Researcher: The target is a phosphopantetheine-binding protein from Paenibacillaceae: MTIHDKISEIVAMVFRIDPENVKKMSGDELLSTIGMDSINCMEIVVNIEEEFSVTFNDEELLLDNLNTLNKLAQIVEQKTSEHTMS

The starting nanobody, numbered sequentially, is: QVQLVETGGGLVQAGGSLRLSCAASGRISSAHVIAWFRQAPGTEREFVALIRRDGRTLYADSVKGRFVISRDNDKNMAYLQMNSLKSEDTAIYYCGALKTVRLSGKSAGSDNIYWGQGTQVTVSS

The predicted pose of the binder on its target:
Amino acid sequence: MTIHDKISEIVAMVFRIDPENVKKMSGDELLSTIGMDSINCMEIVVNIEEEFSVTFNDEELLLDNLNTLNKLAQIVEQKTSEHTMS
Amino acid sequence: QVQLVETGGGLVQAGGSLRLSCAASGRISSAHVIAWFRQAPGTEREFVALIRRDGRTLYADSVKGRFVISRDNDKNMAYLQMNSLKSEDTAIYYCGALKTVRLSGKSAGSDNIYWGQGTQVTVSS
Repeated sequence: MTIHDKISEIVAMVFRIDPENVKKMSGDELLSTIGMDSINCMEIVVNIEEEFSVTFNDEELLLDNLNTLNKLAQIVEQKTSEHTMS
Repeated sequence: QVQLVETGGGLVQAGGSLRLSCAASGRISSAHVIAWFRQAPGTEREFVALIRRDGRTLYADSVKGRFVISRDNDKNMAYLQMNSLKSEDTAIYYCGALKTVRLSGKSAGSDNIYWGQGTQVTVSS
């Protein structure tokens, strides 16, 4: 599965909706439209950390950095590239 | 199953300190993350701090440098040390246990947050 596919499955799991419905969303659609708040945002972050073995820092926890599938994927891609390059 | 009870709240003057405790009656050690959230009247619950099973921490910007989260898995306890308290810190503080699994894991349906009843912190100026 791609990074985006895995993130879509994590989001679907946290919101308890069908993963296929999340995969159909535009990657730039605001996750607030399916009910993101600070609680489920933290659930998504923690699950992403476990799935990809990465760690978010405090600056990355701004909601504007986490509020679409594309933004979440971009952070994960950056962090997995950093582990590979470092 | 995990039941959580927060203690240590109370009335404190601005600039003062409190230490909140979160006691679990179940296996808190199975939780990947222990977190504190707080809720002031008329607002949604907001994230305060979390501590991962391996001890790595994460803090909201509003409390960074003033609050310290810790956990003791052997005693089924988590703690929030709150220093340099401000009136803006007045809220009900909730402890939560977040269980996570990898997508390849076996624990489907175990992703719930378990919440305590909350403890009131009131900071007077």

Modeller: Every structure and effect on binding here is a computational prediction, not a measurement.

Researcher: The first mutant is L58->Y + Y59->G + I113->Q. In the binder, L58 rests against target D58 and L61, Y59 grazes D58, and I113 meets target E43. What happens?

Modeller: The combination is expected to hurt. No reliable binding pose emerges, and the blame cannot be assigned to one substitution.

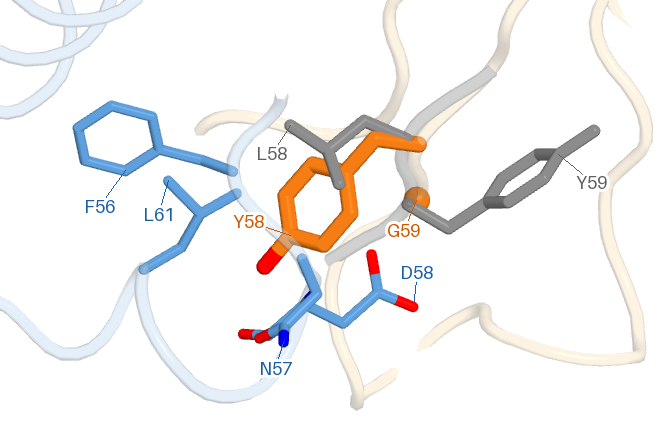
L58->Y + Y59->G overlaid on the baseline pose near target D58 and L61, with old side chains gray, new ones orange and target residues blue. In every panel, a dashed line is a polar contact in that particular model; the discussion ignores those that don't recur across predictions.

Researcher: What about L50->I, where the CDR2 leucine just brushes target M42?

Modeller: The predicted effect is negative, and the binder's placement becomes uncertain. So faint a contact hardly explains this; leucine's shape may support neighbouring binder residues.

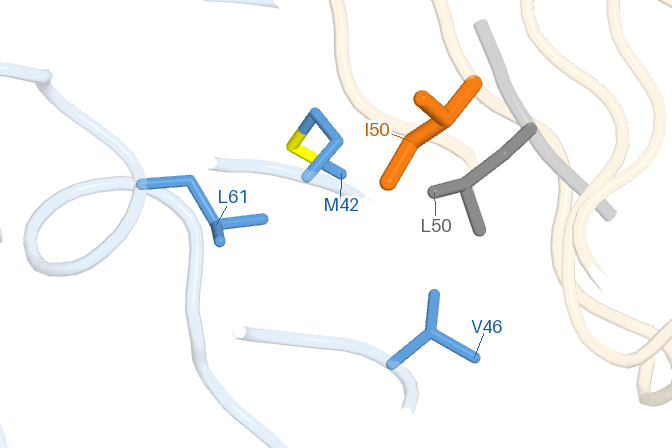
L50->I near target M42, V46 and L61.

Researcher: And L58->P, replacing the leucine against target D58 and L61?

Modeller: It is predicted to destabilize the complex, leaving no dependable pose. Proline may both shorten the side chain's reach and distort the strand.

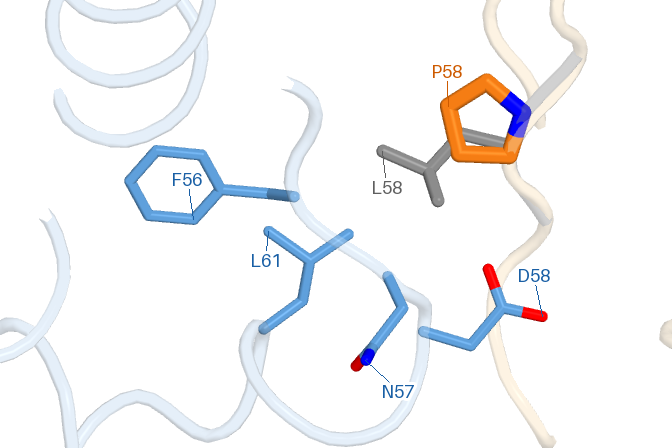
L58->P overlaid on the baseline pose near target D58 and L61.

Researcher: In CDR3, T100 sits against target V46, N47 and E50. How does T100->F fare?

Modeller: It is expected to hurt. The docking is unresolved, possibly because the ring is too bulky to fit against this helix.

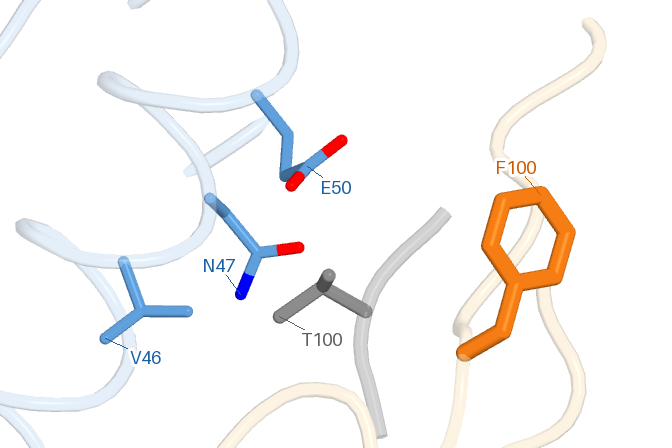
T100->F overlaid on the baseline pose near target V46, N47 and E50.

Researcher: Take R102->Y + D111->I + N112->Q. R102 hydrogen-bonds to the backbone of target E51, while the other two lack steady contacts.

Modeller: The predicted effect is negative, with no convincing pose. Losing arginine's bond or reshaping the loop could be responsible.

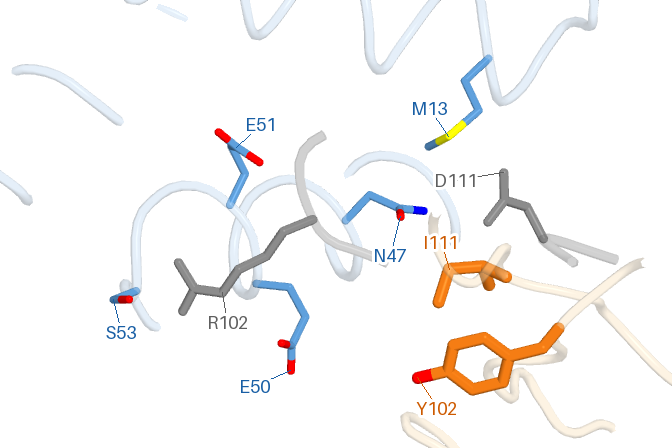
R102->Y + D111->I overlaid on the baseline pose near target M13, E50 and E51.

Researcher: What of R52->G + L58->Y + L98->I? R52 forms a salt bridge with target E49, L58 touches target D58 and L61, and L98 meets target E43.

Modeller: Together they are expected to hurt, and the binder cannot be placed reliably. Glycine cannot keep the salt bridge, a plausible cause that this mutant does not isolate.

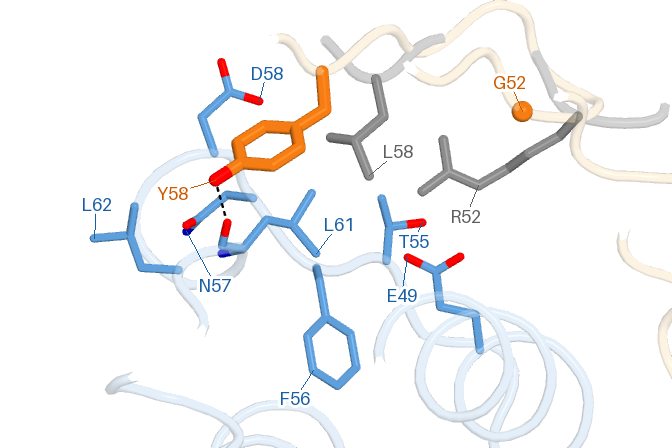
R52->G + L58->Y near target E49, D58 and L61.

Researcher: Suppose R102->F alone replaces the arginine bonded to target E51's backbone.

Modeller: That is predicted to destabilize the complex, whose arrangement becomes unclear. Phenylalanine cannot donate that hydrogen bond and probably suits the acidic surroundings less well.

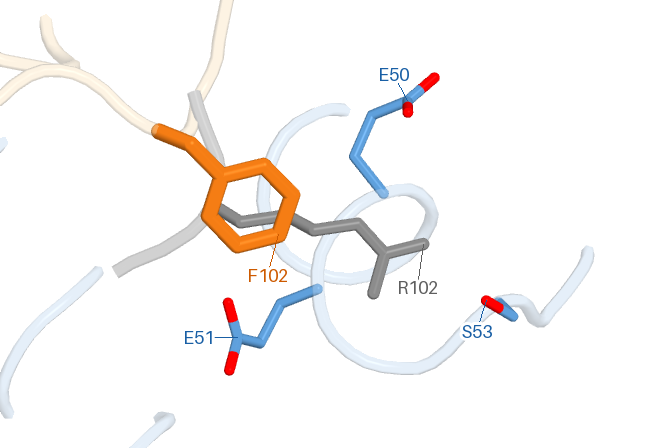
R102->F near target E50, E51 and S53.

Researcher: What does L50->D do at the light contact with target M42?

Modeller: Its predicted effect is negative, without a trustworthy pose. Burying a charge may be costly, but isoleucine also loses, suggesting that leucine's shape matters too.

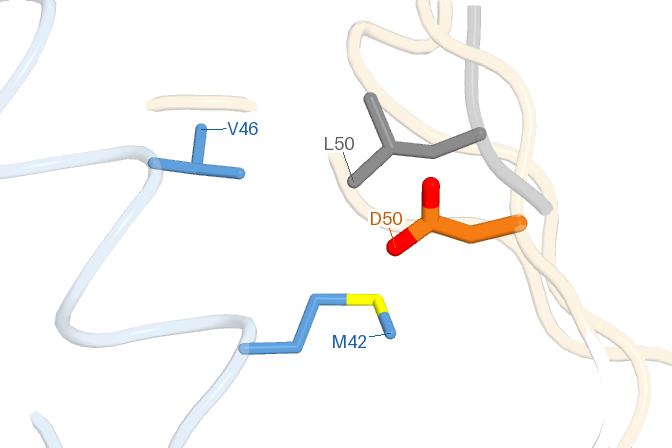
L50->D near target M42 and V46.

Researcher: And T100->D, at the threonine touching target V46, N47 and E50?

Modeller: It is expected to hurt, and no clear pose results. A carboxylate is probably unwelcome between the target's nonpolar V46 and acidic E50.

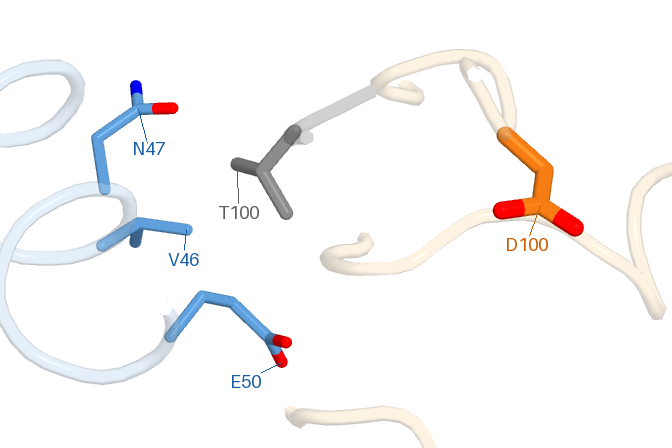
T100->D overlaid on the baseline pose near target V46, N47 and E50.

Researcher: Consider R56->I + R102->K + L103->F. R56 hydrogen-bonds to target T55, and R102 to target E51. L103 nestles among target K6, E9, I10 and E51, with its backbone bonded to E51.

Modeller: The set is predicted to destabilize the complex. Its geometry is uncertain, but lost hydrogen bonds or crowding by the ring could contribute.

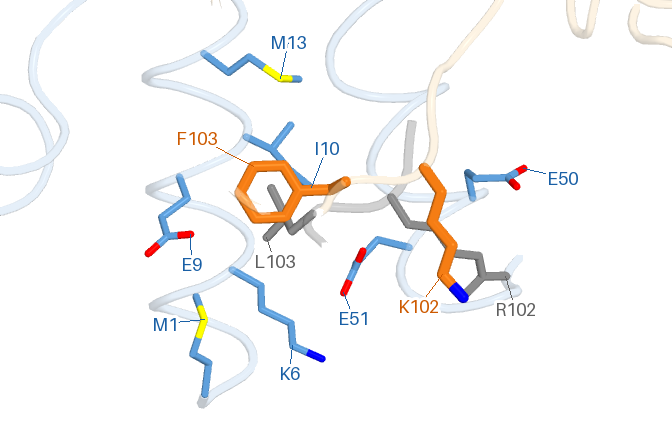
R102->K + L103->F near target K6, E9, I10 and E51.

Researcher: How about R56->H + R102->K + L103->R, altering those same contacts?

Modeller: The predicted effect is negative, with no reliable placement, so the starting design remains the baseline. Arginine may suit leucine's niche poorly, though the shared R102->K could explain both losses.

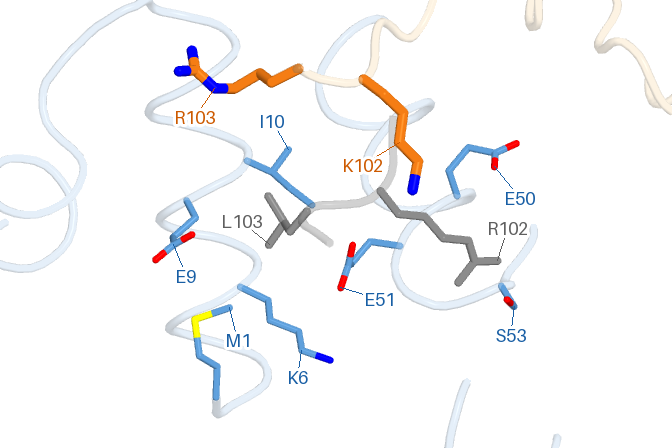
R102->K + L103->R overlaid on the baseline pose near target K6, I10 and E51.

Researcher: What about T100->V, again where threonine meets target V46, N47 and E50?

Modeller: It is expected to help and becomes the baseline. Valine keeps those contacts, while binder F47 gains target L61 and binder K106 gains target M13. Valine has threonine's branched shape with a methyl replacing the hydroxyl, so it probably packs better without phenylalanine's bulk or aspartate's charge.

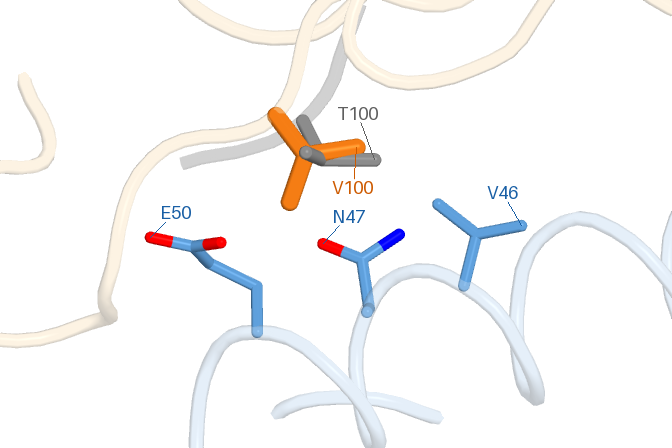
T100->V near target V46, N47 and E50.

Researcher: Next is Y59->T + R102->Q + K106->I. Y59's backbone now bonds to target D58, R102 bonds to target E50, E51 and S53, and K106 touches target M13.

Modeller: The predicted effect is neutral, so the baseline stays. T59 keeps the backbone bond, Q102 only grazes E50, and I106 has no steady contact. Gains elsewhere, including a salt bridge from binder K64 to target E59, may offset the losses.

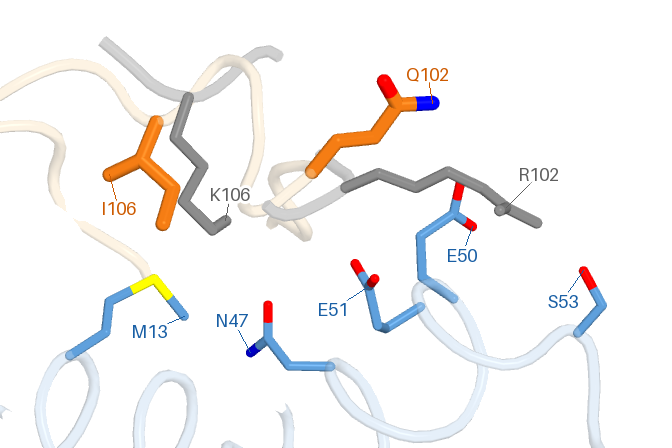
R102->Q + K106->I near target M13, E50 and E51.

Researcher: And L98->I + V101->T + K106->Y? L98 currently lies against target M42 and V46, V101 skims target N47 and E50, and K106 meets target M13.

Modeller: This mutant is predicted to stabilize the complex and becomes the baseline. I98 contacts target E43, T101's backbone bonds to N47, and Y106 rests on M13. Binder S110 gains a backbone bond to target R16, although R102 loses its bonds to the target backbone. An aromatic ring against methionine is plausibly favorable, but no substitution can be credited alone.

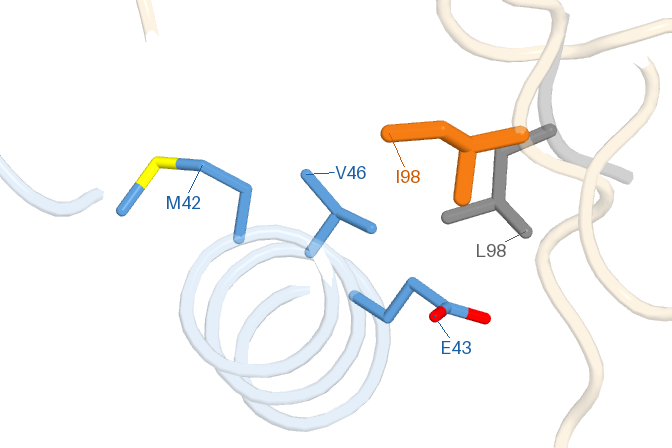
L98->I near target M42, E43 and V46.

Researcher: What about K99->R + L103->I + D111->P? K99 brushes target N47, L103 sits among target K6, E9, I10 and E51, and D111 now forms a salt bridge with target R16.

Modeller: The predicted effect is positive, and all three carry forward. I103 keeps leucine's contacts, R99's backbone bonds to N47, and binder A108's backbone bonds to R16. Yet P111 gives up the salt bridge, and R99 brings a like charge near R16. Perhaps a better-positioned loop outweighs those costs.

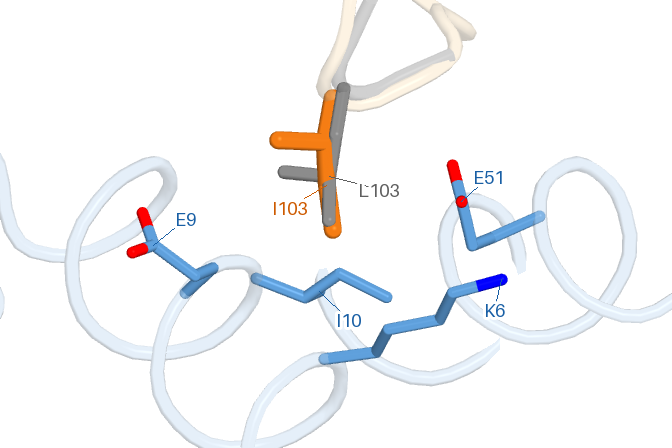
L103->I near target K6, E9, I10 and E51.

Researcher: How does Y106->E fare, replacing the ring on target M13?

Modeller: It is expected to hurt greatly and is dropped. E106 makes no lasting contact, and binder I103, A108 and N112 lose hydrogen bonds to the target. Glutamate probably covers methionine poorly, unsettling the surrounding loop.

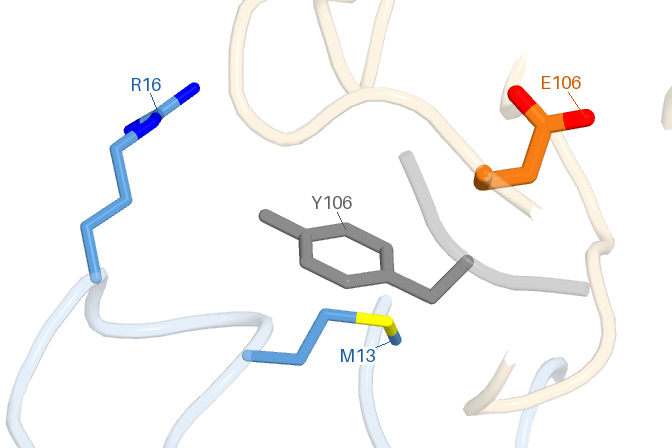
Y106->E near target M13 and R16.

Researcher: And S110->E, where serine's backbone bonds to target R16?

Modeller: Essentially no change is predicted, so serine stays. The bond persists, presumably because it does not depend on the side chain.

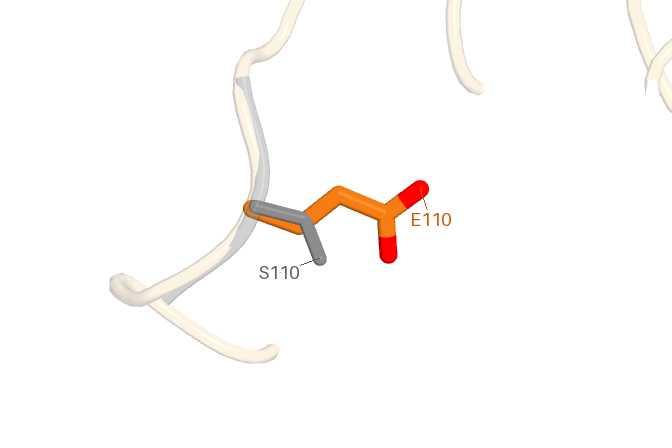
S110->E, with no target residue close enough to draw.

Researcher: A108 also bonds to target R16 through its backbone. What does A108->P do?

Modeller: The predicted effect is neutral, and alanine stays. Proline keeps that bond, suggesting the loop accommodates its ring, though binder N112 loses its bond to target M13's backbone.

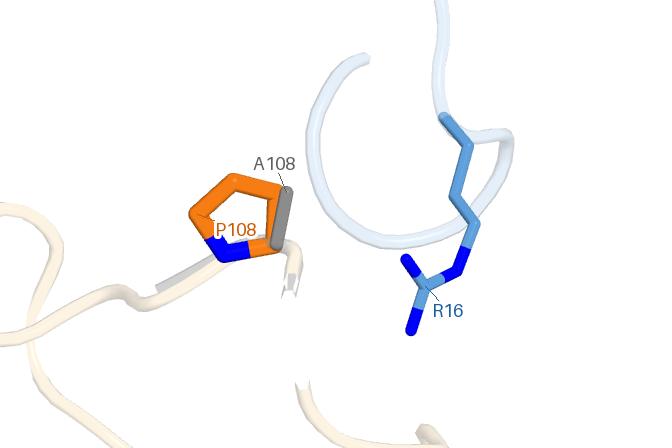
A108->P near target R16.

Researcher: Which design is best overall?

Modeller: The one carrying L98->I + K99->R + T100->V + V101->T + L103->I + K106->Y + D111->P, predicted to bind far better than the start: QVQLVETGGGLVQAGGSLRLSCAASGRISSAHVIAWFRQAPGTEREFVALIRRDGRTLYADSVKGRFVISRDNDKNMAYLQMNSLKSEDTAIYYCGAIRVTRISGYSAGSPNIYWGQGTQVTVSS

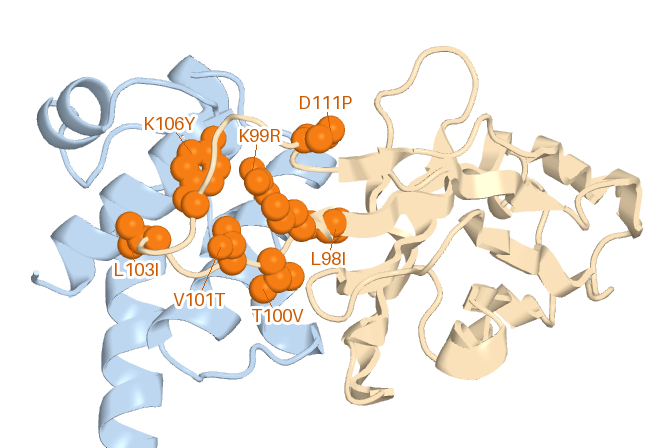
The final complex, with the target pale blue, the binder pale orange and substituted side chains as orange spheres.

Researcher: What does this target want from a binder?

Modeller: The predictions favor compact nonpolar CDR3 side chains against its helices: V100 on target V46 and E50, and isoleucine or leucine at 103 by target I10. They also favor Y106 on target M13, within a loop whose backbone bonds to target R16, N47 and E51. Of the retained substitutions, only T100->V shows its benefit alone.

The favored design also keeps binder F37, R45, F47 and W115 over the hydrophobic patch at target I39 and M42. Binder R52 and K64 supply positive charges for target E49 and D58, and L58 packs against target L61.

The predictions argue against acidic residues at binder positions 100 and 106, phenylalanine at 100 or 102, proline at 58, and replacing L50, even with isoleucine.